Editing a nanobody against an Mrr-like N-terminal domain

Our starting design was a nanobody of 123 residues, sitting with all three CDR loops against a largely helical face of its target, a bacterial restriction system protein containing an Mrr-like N-terminal domain. Every structure and outcome here was computed, and none was measured. Numbering runs sequentially along each chain and follows no antibody scheme.

The target sequence was: MPIPDYQTLMLPLLRLAGDAQEHRFRDAVEQLAVEFGISDEERSAMLPSGTAPLFDNRVGWARTYLKQAALIESRKRGVFRITPTGAELLSKNPSPLLSHNLSLP

The starting nanobody was: EVQLVESGGGVVQPGGSLRLSCAASGFTISENPLYWYRQAAGIERELIASIGFEDLTYYVDSVKGRFTISRDNSENTMYLQMNSLRAEDTGLYYCAALQLIEDDGDLEAVDYWGQGTLVTVSS

Predicted structure:
Amino acid sequence: MPIPDYQTLMLPLLRLAGDAQEHRFRDAVEQLAVEFGISDEERSAMLPSGTAPLFDNRVGWARTYLKQAALIESRKRGVFRITPTGAELLSKNPSPLLSHNLSLP
Amino acid sequence: EVQLVESGGGVVQPGGSLRLSCAASGFTISENPLYWYRQAAGIERELIASIGFEDLTYYVDSVKGRFTISRDNSENTMYLQMNSLRAEDTGLYYCAALQLIEDDGDLEAVDYWGQGTLVTVSS
């Protein structure tokens, strides 16, 4: 199974933050890897440039665009949390293809 | 050490064009978000354009249709093509970059800033 694209990861990442607690990016990557059944071999797969693991990179892009859409925020280095806007969106039980409908800043 | 170096600023008449460059060293532009910000006198620095995953672009309404952000990965350089310039486009233009994945695993609004290049649009 191919590693999910960042669009596929956006709603799961937002849902992970849905407890309104602070979350570390590294912890979120591990939790999503478990959720999507990403094997150790798949976790070690790198970008063509060799600079970063592919899965980690895609979760990073998912976080970037959730933050750009103001659905999550960061008040201190290393952590993020859902915003009221993000929580409201989750209460609507949105489609898994959320990124196609997000407004970018 | 990461460096972002802007160039291409200058004085231009309204309706004119300029192309800004941002040369990166110590940083691979192809795998990370890149930004252009501008700062007019007495105003906070504002995001005006970004380029991200697979060259997905964003522009604020005031520049949309007039400015084009792009990058050349082989030269590790980002560009801002500015057409139909107006007096209100006058300001200091900064390139900025975010390291998407770093040792501490954090994303900030931006991690690296250039020194800025001045654009003056005067009649």
């Amino acid at each position: 199974m191919p590693i999910p694209d960042y669009q596929t990861l956006m709603l799961p990442l937002l849902r992970l933050a849905g407890d309104a607690q602070e979350h570390r990016f590294r912890d979120a990557v591990e939790q999503l890897a478990v959720e999507f059944g990403i094997s150790d071999e798949e976790r070690s797969a790198m970008l063509p440039s060799g600079t970063a693991p592919l899965f980690d990179n895609r979760v990073g892009w998912a976080r970037t665009y959730l933050k750009q859409a103001a659905l999550i925020e960061s008040r201190k280095r290393g952590v993020f949390r859902i915003t009221p806007t993000g929580a409201e969106l989750l209460s609507k039980n949105p489609s898994p293809l959320l990124s196609h409908n997000l407004s970018l800043p | 050490e990461v460096q972002l170096v802007e160039s291409g600023g200058g004085v231009v008449q309204p309706g004119g064009s300029l192309r800004l460059s941002c040369a990166a060293s110590g940083f691979t532009i192809s795998e990370n978000p890149l930004y252009w910000y501008r700062q007019a006198a007495g105003i906070e620095r504002e995001l005006i354009a970004s380029i991200g995953f697979e060259d997905l672009t964003y522009y604020v309404d005031s520049v949309k249709g007039r400015f084009t952000i792009s990058r050349d990965n082989s030269e590790n350089t980002m560009y801002l093509q500015m057409n139909s310039l107006r007096a209100e486009d006058t300001g200091l233009y900064y390139c900025a970059a975010l390291q998407l994945i770093e040792d501490d695993g954090d994303l900030e609004a931006v991690d690296y800033w250039g020194q800025g290049t001045l654009v003056t649009v005067s009649s």

At the centre lay the target's W61, on a helix, surrounded by the binder's P33 from CDR1, F53 from CDR2 and L100 from CDR3. To one side, binder E31 reached a target loop carrying L47, S49 and T51. Further along CDR3, I101 leaned on target F25, D56 and N57, while D106 paired with target R77. A script chose the edits and applied them to the best design so far, which I will call the template.

The first variant combined L100Y and G105P, and the predicted call was far worse. Binder L100 had rested on target G60 and W61, whereas binder G105 had only grazed target F25 and R26. The variant could not be placed reliably. A bulky ring may have crowded the helix, or proline may have strained CDR3, but this pair alone could not tell us which.

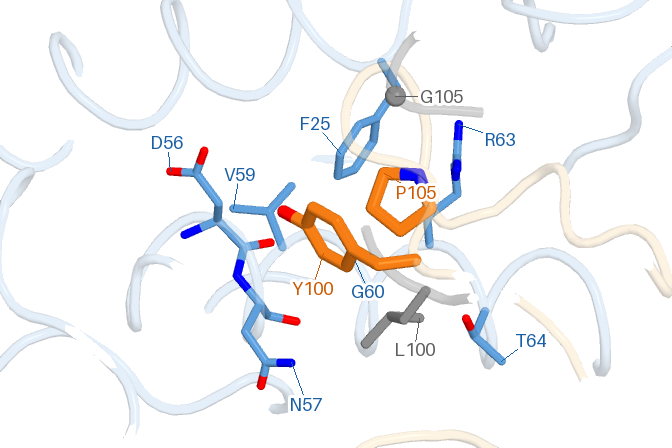
L100Y and G105P are laid onto the template's pose near target F25, G60 and T64, with old side chains in gray, new ones in orange and target residues in blue. Throughout, dashed lines are the polar contacts of just the one model drawn; the discussion ignores those that don't recur across predictions.

F53S was predicted to be unfavorable for binding. The binder's phenylalanine had lain against two target aromatics, Y6 and W61, while its backbone hydrogen-bonded to target Y65. With serine, no dependable arrangement emerged. A small hydroxyl side chain presumably could not cover the same hydrophobic surface.

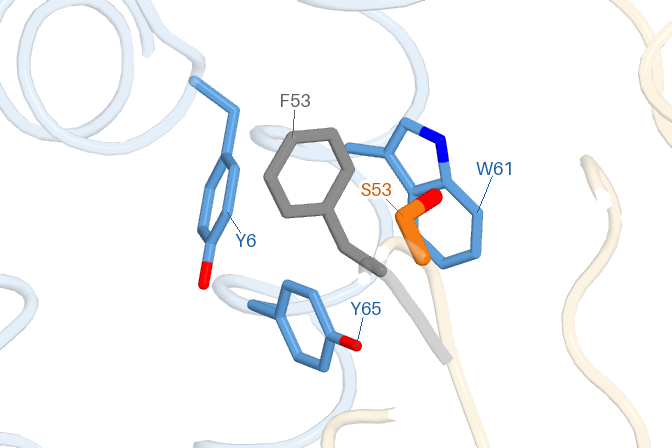
F53S is overlaid on the template's pose beside target Y6, W61 and Y65.

L100K, on its own, was modelled as a much poorer binder. Leucine had covered target G60 and W61, and the lysine variant found no convincing position. Because glycine lacks a side chain, it leaves a shallow hollow on a helix, and burying a charge in that hollow was probably costly.

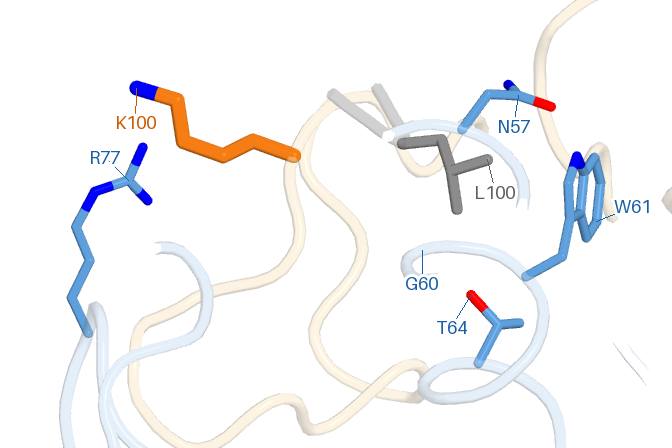
L100K is set onto the template's pose, facing target N57, G60, W61 and T64.

If L100S and E108Y were made together, the nanobody was expected to bind worse. Serine removed most of the side chain that had met target G60 and W61, and tyrosine replaced an acid lying at the fringe of target K67 and R77. Either loss could have mattered, and the modelled complex was too uncertain to show new contacts.

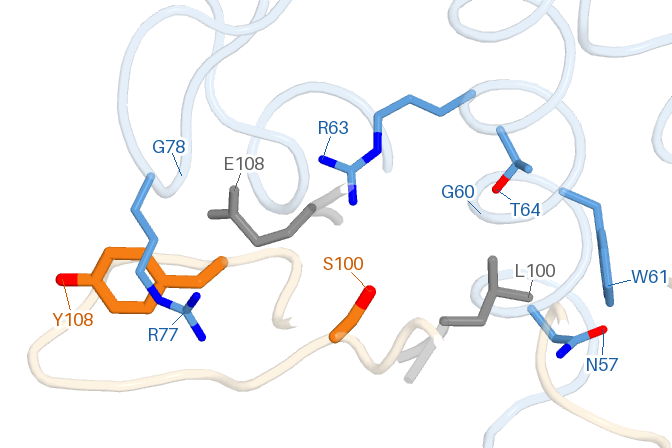
L100S and E108Y are superimposed on the template's pose with target G60, W61, R63 and R77.

After N32Q and L107H, predicted binding was about the same, so the template stood. Glutamine only brushed target W61, as asparagine had, while histidine gave up the leucine's contact with target R63. The nanobody shifted, losing its links to target R26 and R77, but binder E102 gained a salt bridge to R63 and the L100 backbone a hydrogen bond to it. These gains and losses may have roughly cancelled.

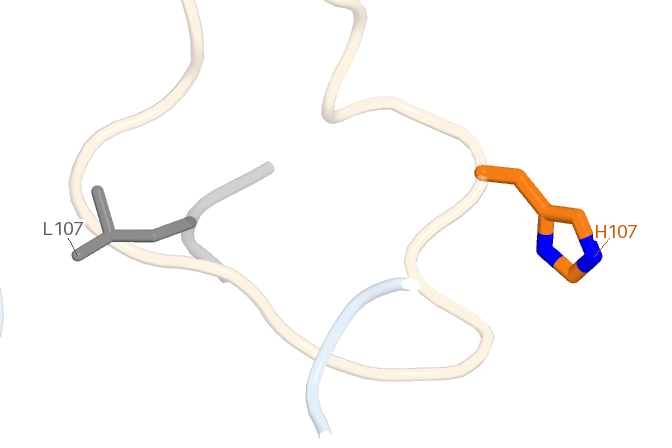
L107H is shown with the earlier binder laid onto the new pose.

For E31N with D106P, the computed verdict was worse. Binder E31 had hydrogen-bonded to target S49 and T51, and binder D106 had held target R77 and the backbone of G78. Asparagine is shorter than glutamate, and proline cannot form a salt bridge, so two separate anchors may have been disturbed. No trustworthy structure was available to check this.

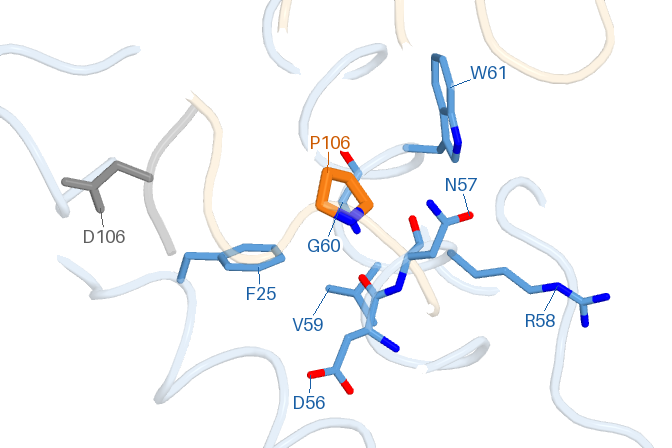
D106P is laid onto the template's pose near target F25, D56, N57 and W61.

L100I with G105P came out roughly neutral for predicted binding and was not kept. Isoleucine still covered target G60 and W61 and also reached N57, while the proline merely skimmed target R24. The binder moved, releasing its bonds to target R26 and R77. Notice that the first variant had carried this same proline. The two differed only at position 100, so in that background a branched aliphatic side chain was much preferred to tyrosine.

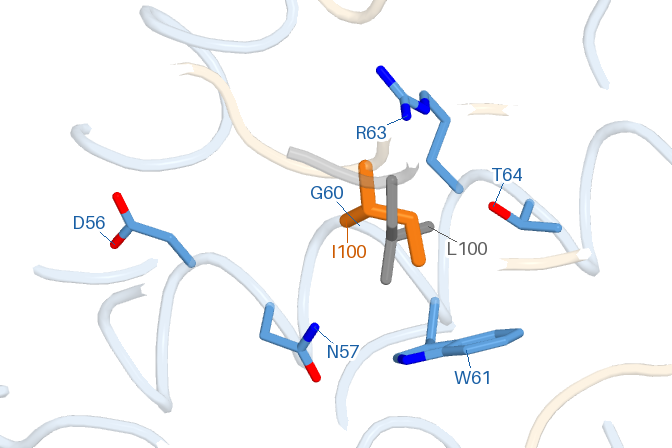
L100I is shown among target N57, G60, W61 and T64.

I101F was probably a worse binder, according to the prediction. The isoleucine had fitted against target F25, D56 and N57. You might expect phenylalanine to pair well with F25, but the variant had no well-defined placement. Perhaps the larger, flatter ring did not suit the space between those helical residues.

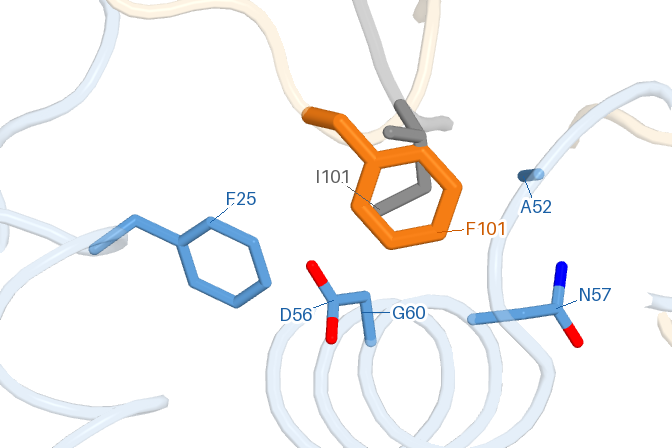
I101F appears beside target F25, D56 and N57.

With both F53D and L100D, the nanobody was expected to bind far worse. The two original side chains had flanked target W61, and without them no credible complex formed. Carboxylates give up their water reluctantly, which likely made them poor partners for this aromatic patch, although the share of each edit was unresolved.

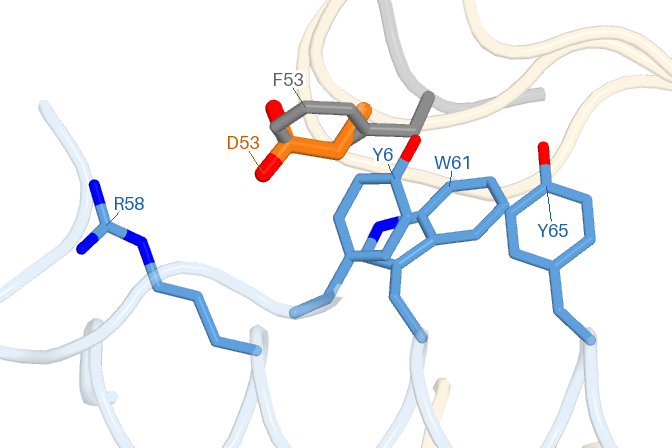
F53D is drawn with target Y6, R58, W61 and Y65.

Modelled binding after L100M and D106P was much weaker. The template had used these positions to hold target G60 and W61 at one end and R77 and G78 at the other, and the variant could not be positioned with confidence. Methionine is hydrophobic but unbranched and flexible, while proline removes a charge and constrains the backbone. Neither was tested alone, so I cannot assign the loss to one.

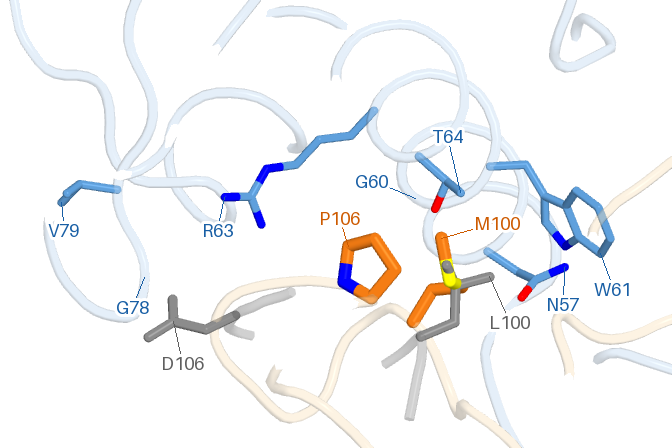
L100M and D106P are shown near target G60, W61, R63 and G78.

For N32D, the predicted call was far worse. The binder's asparagine had made only glancing contact with target W61, yet an acid of nearly identical shape left no reliable pose. So slight a contact does not explain the result. One possibility is that a negative charge was poorly tolerated beside the hydrophobic centre, since neutral glutamine had been accommodated in an earlier pair.

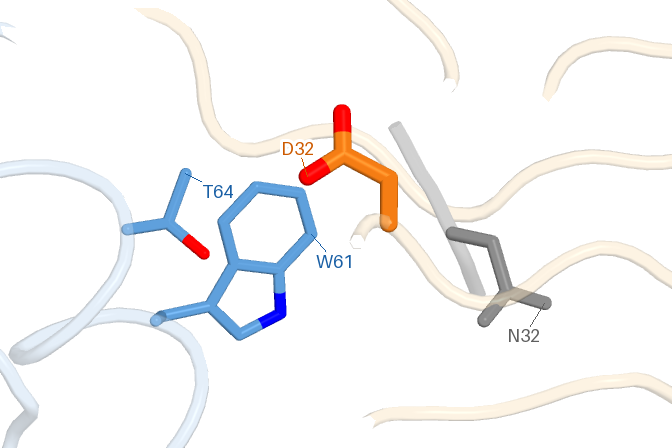
N32D is shown next to target W61 and T64.

L107M was computed to be about neutral for binding, and the template again stood. Leucine had leaned on target R63, whereas methionine just brushed target S74. As with the histidine variant, giving up that contact cost little overall, suggesting that it was dispensable in this template.

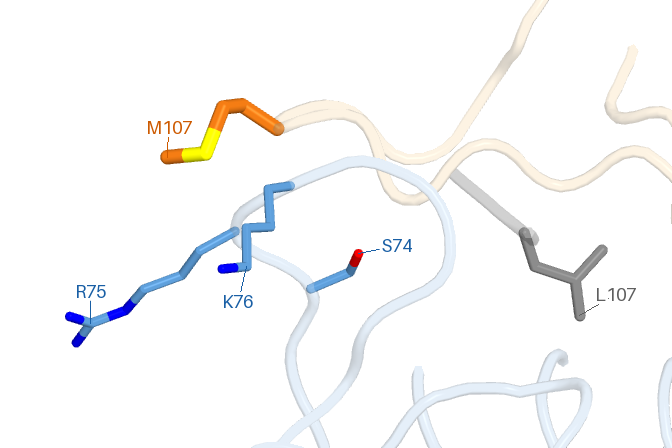
L107M is drawn near target S74, R75 and K76, with the earlier binder laid onto the new pose.

D111K was predicted to make a far better binder, and it became the template. The aspartate, late in CDR3, had hardly touched target R77, and the lysine had no consistent partner at all. Instead, the nanobody settled differently. Binder E31 gained a hydrogen bond to the backbone of target S49, L98 came against target W61, and F53 exchanged its backbone bond to target Y65 for packing. Binder D103 lost its bond to target R26, and D106 stopped packing against target R77. The charge reversal may have favored another seating of CDR3, but the lysine's own contacts offered no explanation.

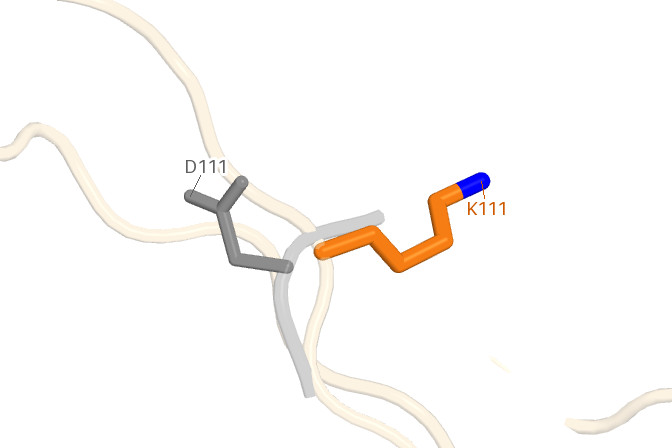
D111K is shown with the earlier binder superimposed on the new pose.

If E31F and L98R were added to this template, binding was expected to be far worse. Phenylalanine could not reproduce the glutamate's side-chain hydrogen bonds to target S49, and arginine put a charge where leucine had met target W61. Both were plausible liabilities, and the variant had no dependable pose in which to examine them.

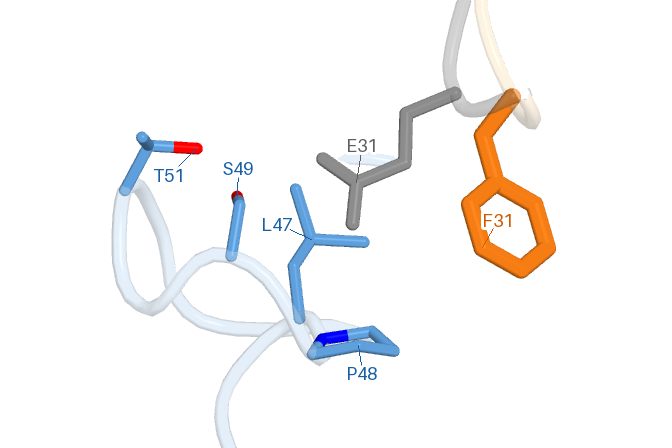
E31F is laid onto the template's pose beside target L47, P48, S49 and T51.

After E54Y and Q99W, predicted binding was weaker. Binder E54 had sat close to a like charge, target D5, and tyrosine replaced that with a hydrogen bond to D5 and contact with target Q7. Tryptophan reached target T51, where glutamine had only skimmed W61. Binder Y35 and L98 also picked up target L104, though L100 lost target N57. These mostly attractive changes do not account for the outcome, a reminder that added contacts need not improve a design.

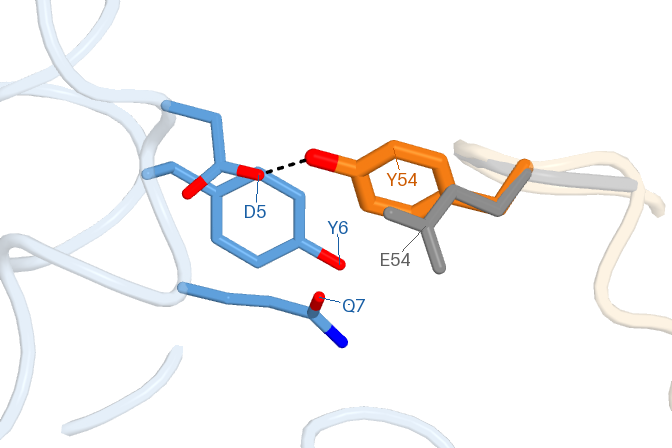
E54Y is drawn with target D5, Y6 and Q7, with the earlier binder laid onto the new pose.

For Q99I with D106S, the computed verdict was better, and both edits joined D111K in the template. Isoleucine, like glutamine, scarcely touched target W61. Binder D106 had by now been forming a salt bridge with target R63 and contacting F25 and G78, and serine kept only the contact with F25. The backbone of binder L107 also lost a hydrogen bond to R63. The gain was therefore not evident in the contacts. It may have reflected the shape of the loop, and neither edit could be credited separately.

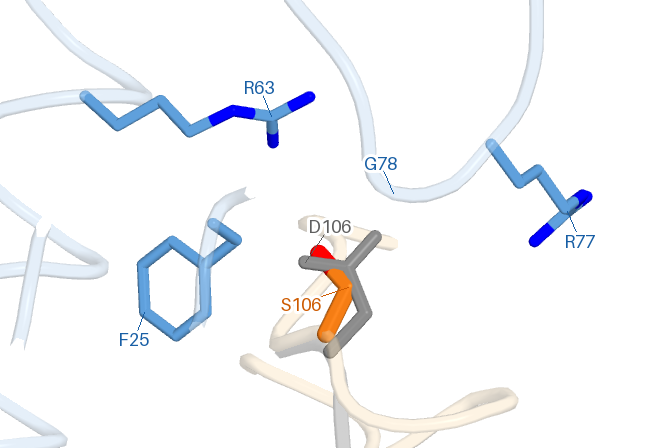
D106S is shown among target F25, R63, R77 and G78.

F53M was predicted to be roughly neutral and was not carried forward. Methionine retained target Y6 and W61 but let go of Y65, and binder Y35 lost touch with target P105. Set beside the serine and aspartate variants, this suggested that position 53 needed hydrophobic bulk more than an aromatic ring as such.

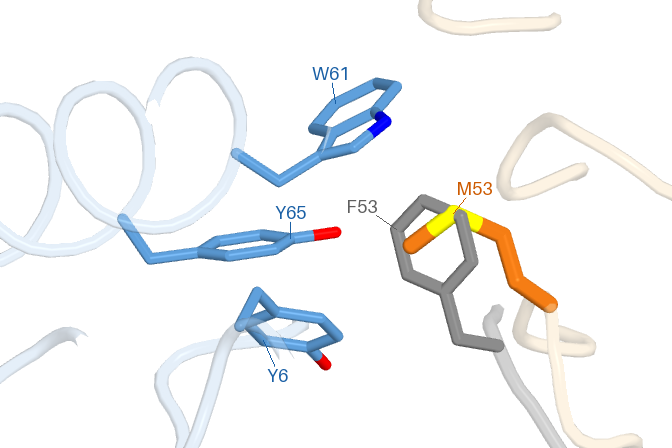
F53M appears against target Y6, W61 and Y65.

E31S was modelled as a much worse binder. Glutamate had lain along target L47 and S49, hydrogen-bonding to both the side chain and the backbone of S49. Serine left that loop and only grazed target W61. Elsewhere, the binder gained contact with target L104 but lost packing against target P105 and T64. This single edit suggested that the glutamate's reach and its carboxylate were important for holding the loop.

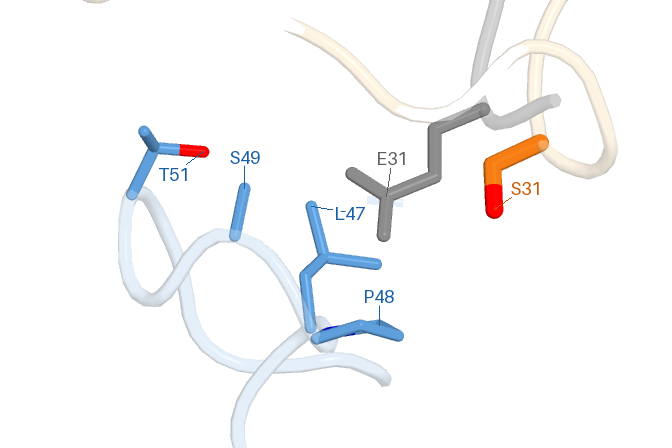
E31S is drawn with target L47, P48, S49 and T51.

If I99G was made, the nanobody was expected to bind far worse. Isoleucine had barely reached target W61, glycine made no lasting contact, and the binder adopted a different pose. Losing so little direct contact would hardly explain this. More likely, glycine loosened the backbone between binder L98 and L100, both of which had rested on W61.

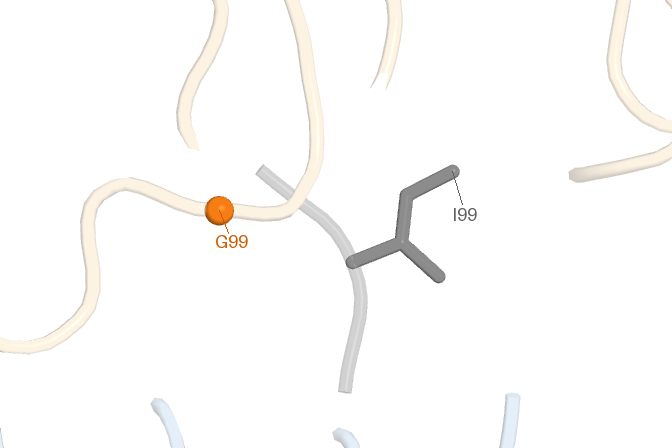
I99G is shown with the earlier binder overlaid on the new pose.

The best design overall thus carried Q99I, D106S and D111K. It was predicted to bind far better than the starting nanobody, and its interface was modelled with confidence.

Its sequence was: EVQLVESGGGVVQPGGSLRLSCAASGFTISENPLYWYRQAAGIERELIASIGFEDLTYYVDSVKGRFTISRDNSENTMYLQMNSLRAEDTGLYYCAALILIEDDGSLEAVKYWGQGTLVTVSS

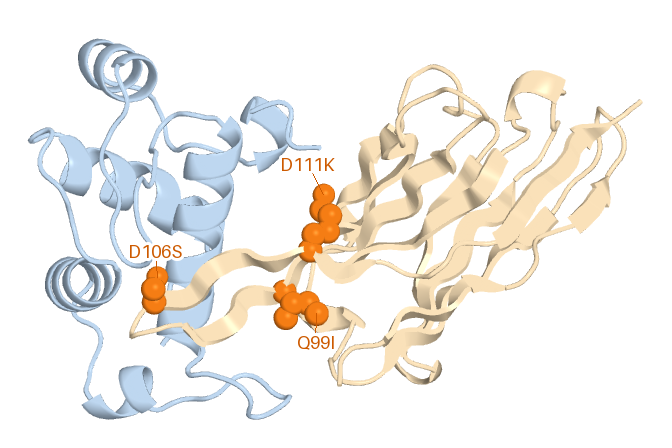
The final complex is shown with the target in pale blue, the binder in pale orange and the side chains changed by Q99I, D106S and D111K as orange spheres.

So what did this target want from a binder? The predictions favored a hydrophobic collar around target W61, supplied by binder P33, F53, L98 and L100. Position 53 suited a large nonpolar side chain, phenylalanine or methionine, and position 100 suited leucine or isoleucine over target G60. At position 31 they favored glutamate, long enough to hydrogen-bond to target S49. Around this centre, the best design paired binder D103 with target R77 and E108 with target R63, laid S106 and L107 on target F25, and set Y35 and its own framework L47 against target P105.

The predictions also favored lysine at binder position 111, and isoleucine at 99 together with serine at 106, perhaps through their influence on how CDR3 sat. They argued against serine at 31 or 53, aspartate at 32, glycine at 99, lysine or tyrosine at 100 and phenylalanine at 101, with proline at 106 suspect only from paired edits. Most broadly, they favored keeping new charges away from target W61 and keeping the hydrophobic side chains around it well supported.